The target is a DNA-binding helix-turn-helix protein from Eubacteriales.

Target sequence: MFSVELKKLRTEYGLTQAELARRLGISASAVGMYEQGRREPDSELLARLARMFHVSTDVLLGIREEPQAQQEVNTVIDRFTNILKNQQGLMFNGAPLSEADREKIVNAIRVAAAIAIPEEGENDESKD

Starting minibinder sequence: SPSEELRRQAENLRQLIEDFAAIIPLLRKRLRRVEDTDPEMAEKIRKAIKENEEILESLIEALRRVEEELREAESQ

The predicted pose of the binder on its target:
Amino acid sequence: MFSVELKKLRTEYGLTQAELARRLGISASAVGMYEQGRREPDSELLARLARMFHVSTDVLLGIREEPQAQQEVNTVIDRFTNILKNQQGLMFNGAPLSEADREKIVNAIRVAAAIAIPEEGENDESKD
Amino acid sequence: SPSEELRRQAENLRQLIEDFAAIIPLLRKRLRRVEDTDPEMAEKIRKAIKENEEILESLIEALRRVEEELREAESQ
């Protein structure tokens, strides 16, 4: 549901209702009504929110869940790769970081994220 | 300049440490769920936690070294 997804995304971005309202050019009470499910968004608002939060409109409508752990893994891999390209003298296990060490570290992160992310159809709440 | 490069490196390391550290609690949550029912998965998760904690320690030490170099560069 849009109301649930909007509140979730707003709080994840660290925004108050007033701050979100200011960015959208609407009142804080209007944001409150959207988050209470008392007002339905039009297609223009959905498009603006999708761009603002970097998600699809399907995620905003609660049709598709954004995989949080996979997004975090991709971000970590990108930043780690960037650090490795530009950082000199980085020590790992008491030696200068080699290309093989870089690949091992990236792979360890990928394995950890794959284990941490529930598979499709595995829901923490539905596991007995 | 060397100071600007060190500052950028420190900022990148801080962000990487924060993002990387977010994975470990997810692994511990999964471990608690499977520990009693799936010993093979539990062992994989324990190994992943250990590896990621070691990497996180190395990143924190790297940040400490960069911050020390930055303080020395800026005091000159």
């Amino acid at each position: 549901m849009f109301s649930v997804e909007l509140k979730k995304l707003r709080t994840e971005y660290g925004l108050t209702q007033a701050e979100l309202a200011r960015r959208l050019g609407i009142s804080a009470s209007a944001v409150g009504m959207y988050e209470q499910g008392r007002r339905e968004p039009d297609s223009e608002l959905l498009a603006r929110l999708a761009r603002m939060f970097h998600v699809s409109t399907d995620v905003l409508l609660g049709i598709r869940e954004e995989p949080q752990a996979q997004q975090e893994v991709n971000t970590v891999i990108d930043r780690f790769t960037n650090i490795l390209k530009n950082q000199q003298g980085l020590m790992f296990n008491g030696a200068p970081l080699s290309e093989a060490d870089r690949e091992k570290i990236v792979n360890a992160i990928r394995v950890a994220a794959a284990i941490a992310i529930p598979e499709e159809g595995e829901n923490d709440e539905s596991k007995d | 300049s060397p100071s600007e490069e060190l500052r950028r490196q420190a900022e990148n390391l801080r962000q990487l440490i924060e993002d990387f550290a977010a994975i470990i609690p997810l692994l511990r949550k999964r471990l608690r769920r499977v520990e009693d029912t799936d010993p093979e998965m539990a062992e994989k998760i324990r190994k992943a936690i250990k590896e990621n904690e070691e990497i996180l320690e190395s990143l924190i030490e790297a940040l400490r070294r960069v911050e020390e170099e930055l303080r020395e560069a800026e005091s000159q």

All structures and binding effects described here are computed predictions, not measurements.

## Mutant 1: E57G

With the starting design as the incumbent, E57G keeps predicted affinity near baseline. Neither the glutamate nor the glycine version of the binder's second helix yields a reliable pose on the target, so there are no contacts to compare. The replacement is dropped.

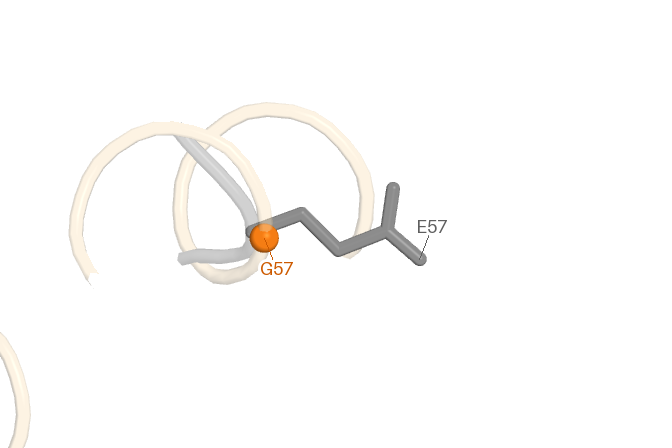
E57G, with the old binder overlaid on the new pose, the old side chain gray and the new residue orange; target residues, otherwise blue, are too distant to appear. Each close-up shows one of several predicted models, with close polar atoms joined by dashes; some don't hold up in repeat predictions, and the text doesn't count them.

## Mutant 2: F20N

The replacement modeled here is F20N, and it appears to enhance binding. The binder can now be placed, with N20 of its first helix just grazing target F80 and I109. So light a contact hardly explains the gain; perhaps the bulky phenylalanine obstructs a close approach. This mutant becomes the incumbent.

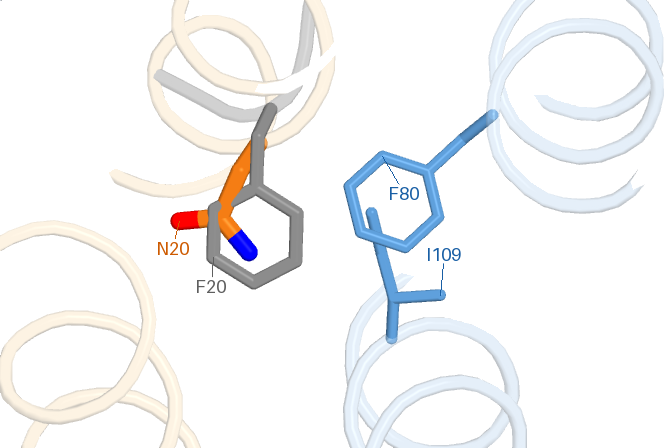
F20N beside target F80 and I109, with the old binder overlaid on the new pose.

## Mutant 3: A62D

With A62D, the binder is predicted to hold the target about as firmly as the incumbent does. In helix 2, alanine only brushes target M91, whereas aspartate rests on target F92 and hydrogen-bonds to the backbone of N93 and G94. The pose shifts: binder R65 reaches target G94, but binder L13 leaves target L90. These changes may cancel, and the incumbent stays.

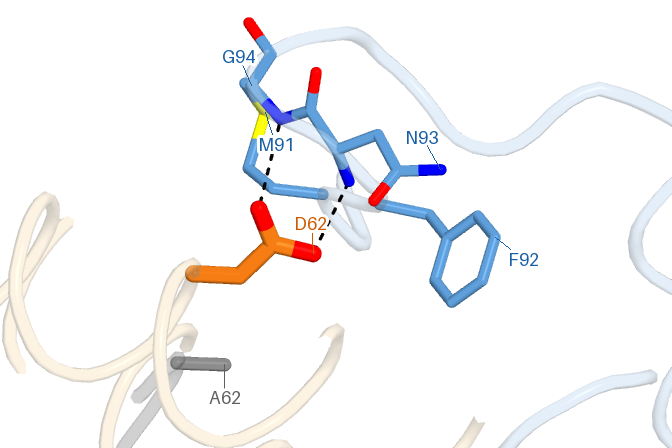
A62D with target M91, F92, N93 and G94.

## Mutant 4: I23P, R32F, L56E

Our model suggests that I23P, R32F and L56E together scarcely affect recognition. In helix 1, proline keeps the contact of I23 with target A112 but loses I109. F32 trades arginine's hydrogen bond to the target T11 backbone for contacts with target Y13, R23 and M52. In helix 2, E56 gives up leucine's packing against target H54. The contacts are rearranged without evident benefit, and none of the replacements is kept.

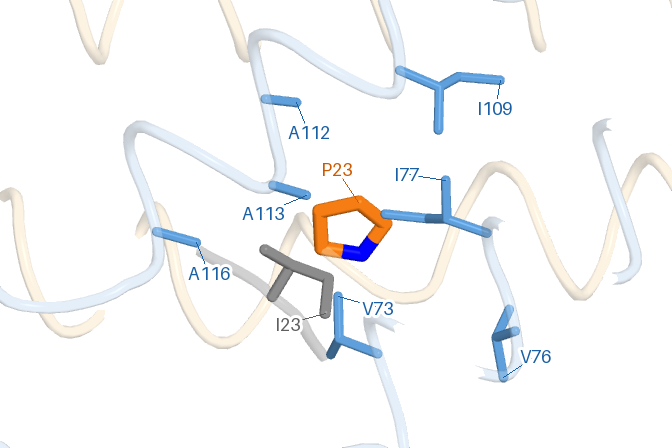
I23P among target residues including V73, I109 and A112.

## Mutant 5: A22Y

Once A22Y is made, the binder is expected to grip the target more tightly than the incumbent does. Alanine in helix 1 touches target P67; tyrosine instead lies against target E72, V73 and V76 and hydrogen-bonds to E72. Its ring and polar hydroxyl plausibly suit this mixture of valines and a carboxylate. A22Y is carried forward.

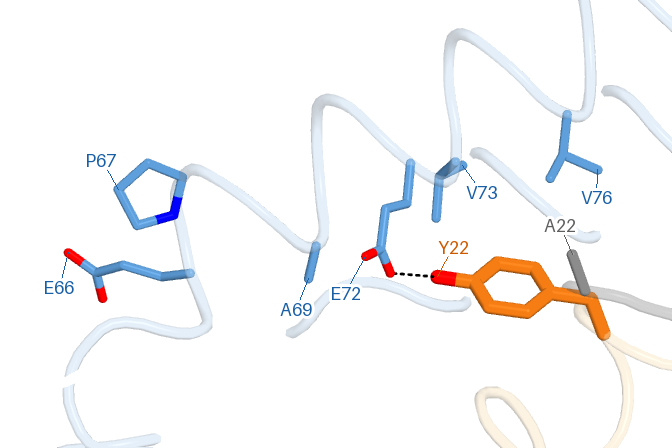
A22Y with target P67, E72, V73 and V76.

## Mutant 6: L27M, L59V

Assessed with L27M and L59V, the binder is predicted to underperform the incumbent. In helix 1, M27 retains target A112 and I115 but loses A116. In helix 2, the shorter V59 retains target F92 but loses F80, as does binder D19. Despite some new contacts elsewhere, poorer hydrophobic coverage is a likely cause, though neither replacement can be blamed alone. Both are dropped.

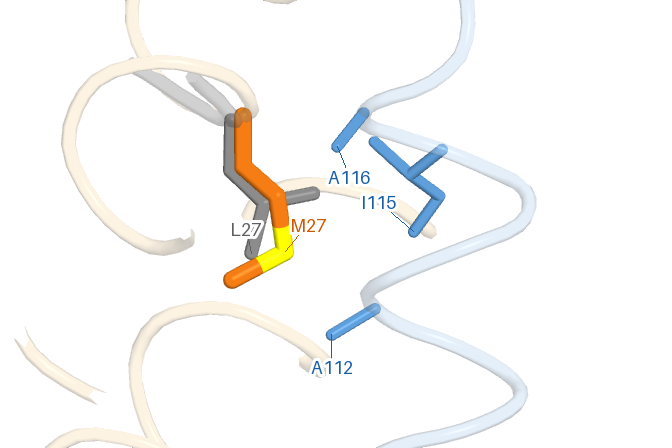
L27M near target A112, I115 and A116, with the old binder overlaid on the new pose.

## Mutant 7: Y22H, A62L

Relative to the incumbent, Y22H with A62L sharply lowers predicted affinity, and no dependable pose remains. The smaller, more polar histidine may fail to cover target V73 and V76 as tyrosine does. Leucine might also crowd target M91 and F92, which alanine merely skims. The incumbent stays.

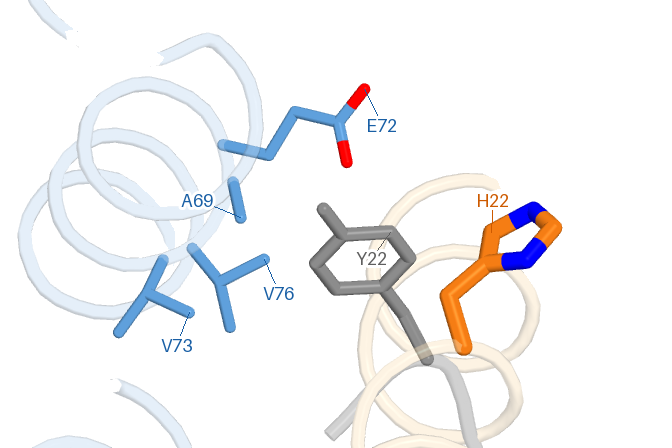
Y22H with target A69, E72, V73 and V76.

## Mutant 8: A62N

Modeling A62N appears to leave binding essentially unaffected. Asparagine turns alanine's glancing contacts into packing against target L90 and M91, with a hydrogen bond to the M91 backbone. As with aspartate, bonding to this loop brings no clear gain, possibly because the polar groups must first give up bonds to water. A62N is not kept.

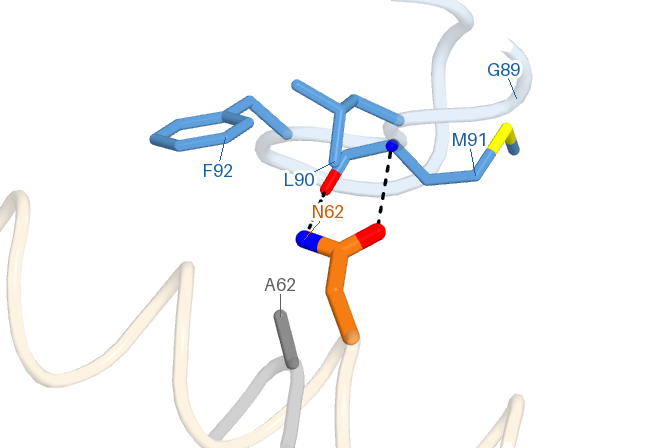
A62N beside target G89, L90, M91 and F92.

## Mutant 9: R8L, A62G

With R8L and A62G, the binder's computed hold is about as firm as the incumbent's. In helix 1, leucine cannot make arginine's hydrogen bond to target Q87 and only grazes it. G62, like alanine, hardly meets target M91. Both positions seem peripheral, although new packing of binder R65 and V66 on target G94 and M91, respectively, may compensate. The incumbent stays.

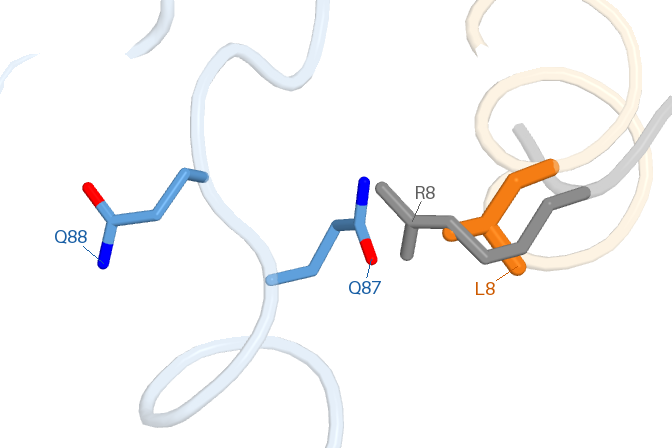
R8L near target Q87 and Q88.

## Mutant 10: Q15S, L16F

Our model suggests that Q15S with L16F severely hinders recognition. In the incumbent's first helix, Q15 lies along target R79 and I83, while L16 nestles against target F80, I83 and L84. The mutant cannot be placed reliably. Serine may be too short, or phenylalanine too bulky, and both are discarded.

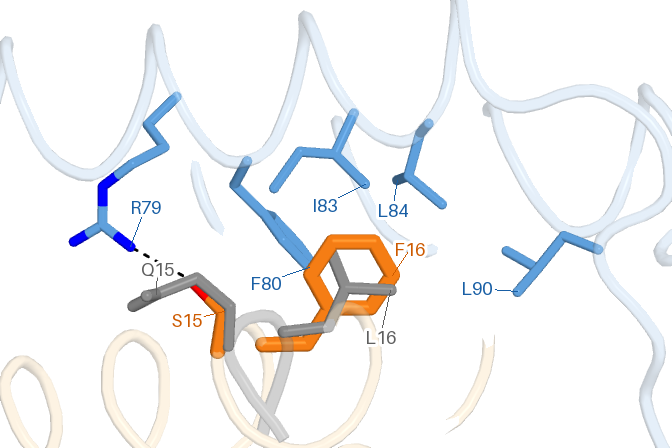
Q15S and L16F with target R79, F80, I83 and L84.

## Mutant 11: L13I, Q15E

Once L13I and Q15E are made, the predicted grip is tighter than the incumbent's. I13 packs against target L90, which leucine scarcely reaches. E15 preserves glutamine's contacts with target R79 and I83 and adds a salt bridge to R79. Elsewhere, binder D19 gains a hydrogen bond to the target F80 backbone, while binder Y22 loses its bond to target E72. Closer packing or charge pairing could explain the gain, and both replacements are carried forward.

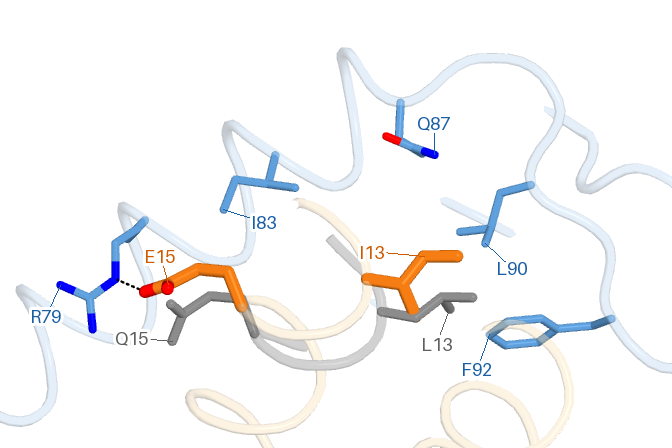
L13I and Q15E with target R79, I83 and L90.

## Mutant 12: Q9F, Y22A, N52Q

Assessed with Q9F, Y22A and N52Q, the binder falls far below the incumbent in predicted binding and has no trustworthy pose. In the incumbent, Q9 touches target Q87, Y22 covers target V73 and V76, and N52 skims target A108, I109 and A112. Undoing the helpful A22Y is a natural suspect, but the two enlarged side chains may contribute. All three are dropped.

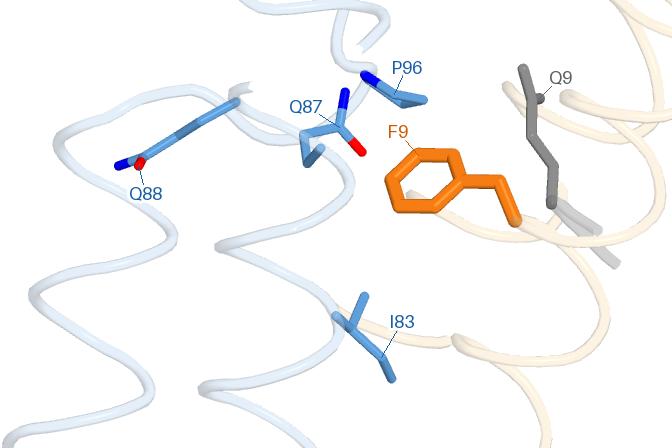
Q9F near target I83, Q87 and Q88.

## Mutant 13: I23M, R33A

With the incumbent as baseline, I23M and R33A greatly lower computed affinity, leaving the pose uncertain. Binder I23 sits among target V73, I77 and A112, whereas R33 only brushes target P118 and S126. A poor fit of flexible methionine in place of branched isoleucine therefore seems the likelier cause, although it is not tested alone. Neither replacement is kept.

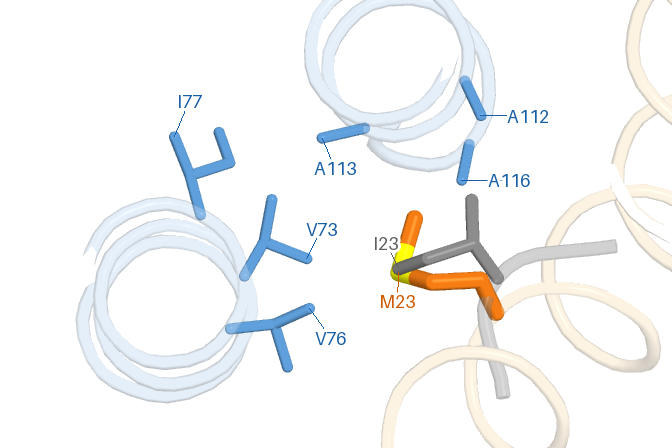
I23M among target V73, I77 and A112.

## Mutant 14: S58Q

The modeled replacement S58Q appears to leave binding about the same. Glutamine in helix 2 keeps serine's contact with target F92 and adds hydrogen bonds to the backbone and side chain of target N93. Again, extra polar bonds to this loop seem to add little. The incumbent stays.

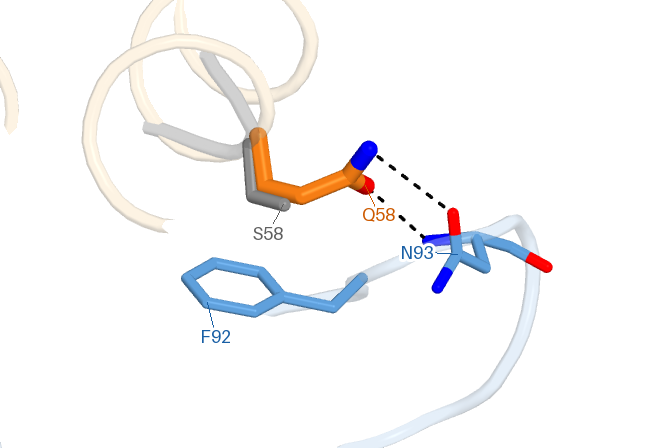
S58Q with target F92 and N93, the old binder overlaid on the new pose.

## Mutant 15: E15Q, I45L, E54Y

With E15Q, I45L and E54Y, the binder is predicted to hold the target more firmly than the incumbent does. Q15 loses the salt bridge but still lies against target R79 and I83, so that charge pair seems dispensable. In helix 2, L45 meets target I115 as isoleucine does, and Y54 hydrogen-bonds to target N93 where glutamate has no lasting partner. The credit cannot be apportioned, and all three are carried forward.

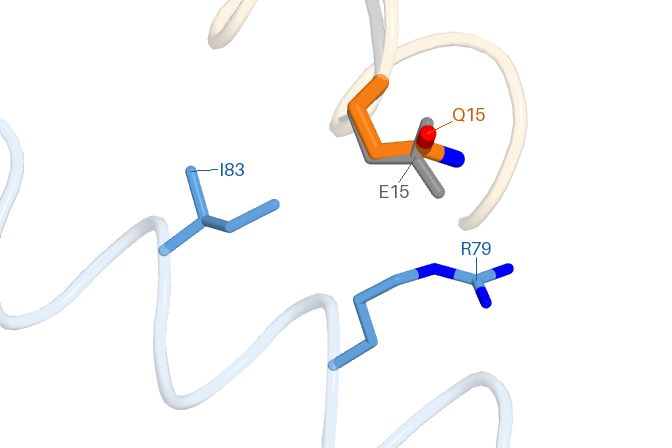
E15Q beside target R79 and I83.

## Mutant 16: Q9I, S58N, R65E

Our model suggests that Q9I, S58N and R65E have little joint effect on recognition. I9 meets target Q87 more fully than glutamine, N58 keeps serine's contact with target F92, and E65, like arginine, only grazes target M91. Tolerance even of a charge reversal suggests that these positions lie at the rim. The incumbent stays.

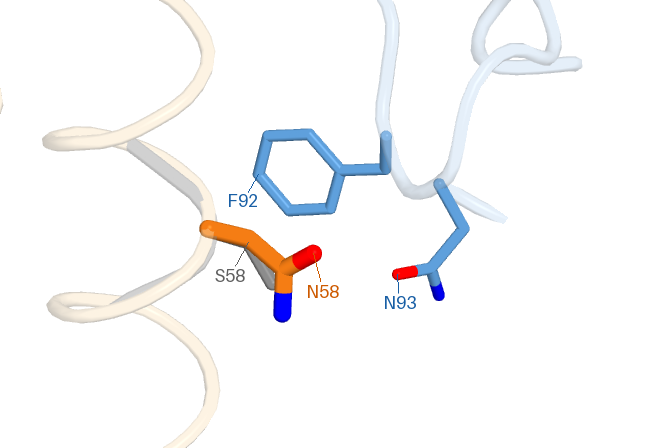
S58N near target F92 and N93.

## Mutant 17: Y54R

Once Y54R is made, the binder is expected to grip about as tightly as the incumbent. Arginine loses tyrosine's hydrogen bond to target N93 and finds no stable partner. That bond is thus unlikely to explain the gain in mutant 15, which might instead reflect removal of binder E54 or the accompanying replacements. Y54 is retained.

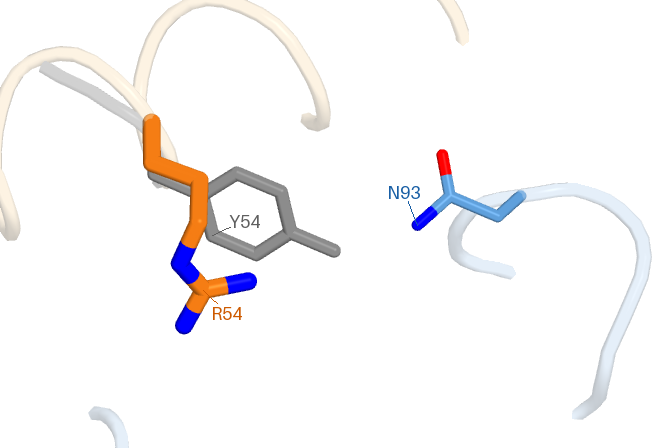
Y54R with target N93.

## The resulting design

The best design overall is mutant 15, with far better predicted binding than the start and a confidently modeled interface. It carries L13I, F20N, A22Y, I45L and E54Y, while position 15 is back to glutamine.

Final sequence: SPSEELRRQAENIRQLIEDNAYIIPLLRKRLRRVEDTDPEMAEKLRKAIKENEYILESLIEALRRVEEELREAESQ

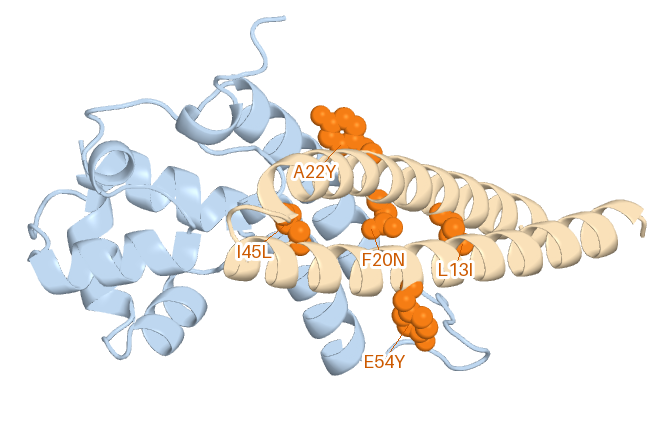
The final complex, with the target pale blue, the binder pale orange and side chains that differ from the start as orange spheres.

## What the target wants

The predictions favor a binder that covers the target's hydrophobic helical surfaces. In binder helix 1, this means leucine at 16 against target F80, I83 and L84, tyrosine at 22 over V73 and V76, isoleucine at 23 among V73, I77 and A112, and leucine at 27 against A112, I115 and A116. Aliphatic side chains at binder positions 13, 45, 55 and 59 extend the coverage to target L90, I115, I105 and the F80/F92 pair, respectively. Binder D19 and R30 add salt bridges to target R79 and E122, though their value is untested.

The clearest single preferences are asparagine over phenylalanine at binder position 20 and tyrosine over alanine at 22. The predictions discourage shrinking Y22 or reshaping L16, I23, L27 and L59, with the caution that those losses come from combined replacements. Binder positions 58 and 62 accept several small or polar residues, but extra hydrogen bonds to the target's M91–G94 loop bring little predicted benefit.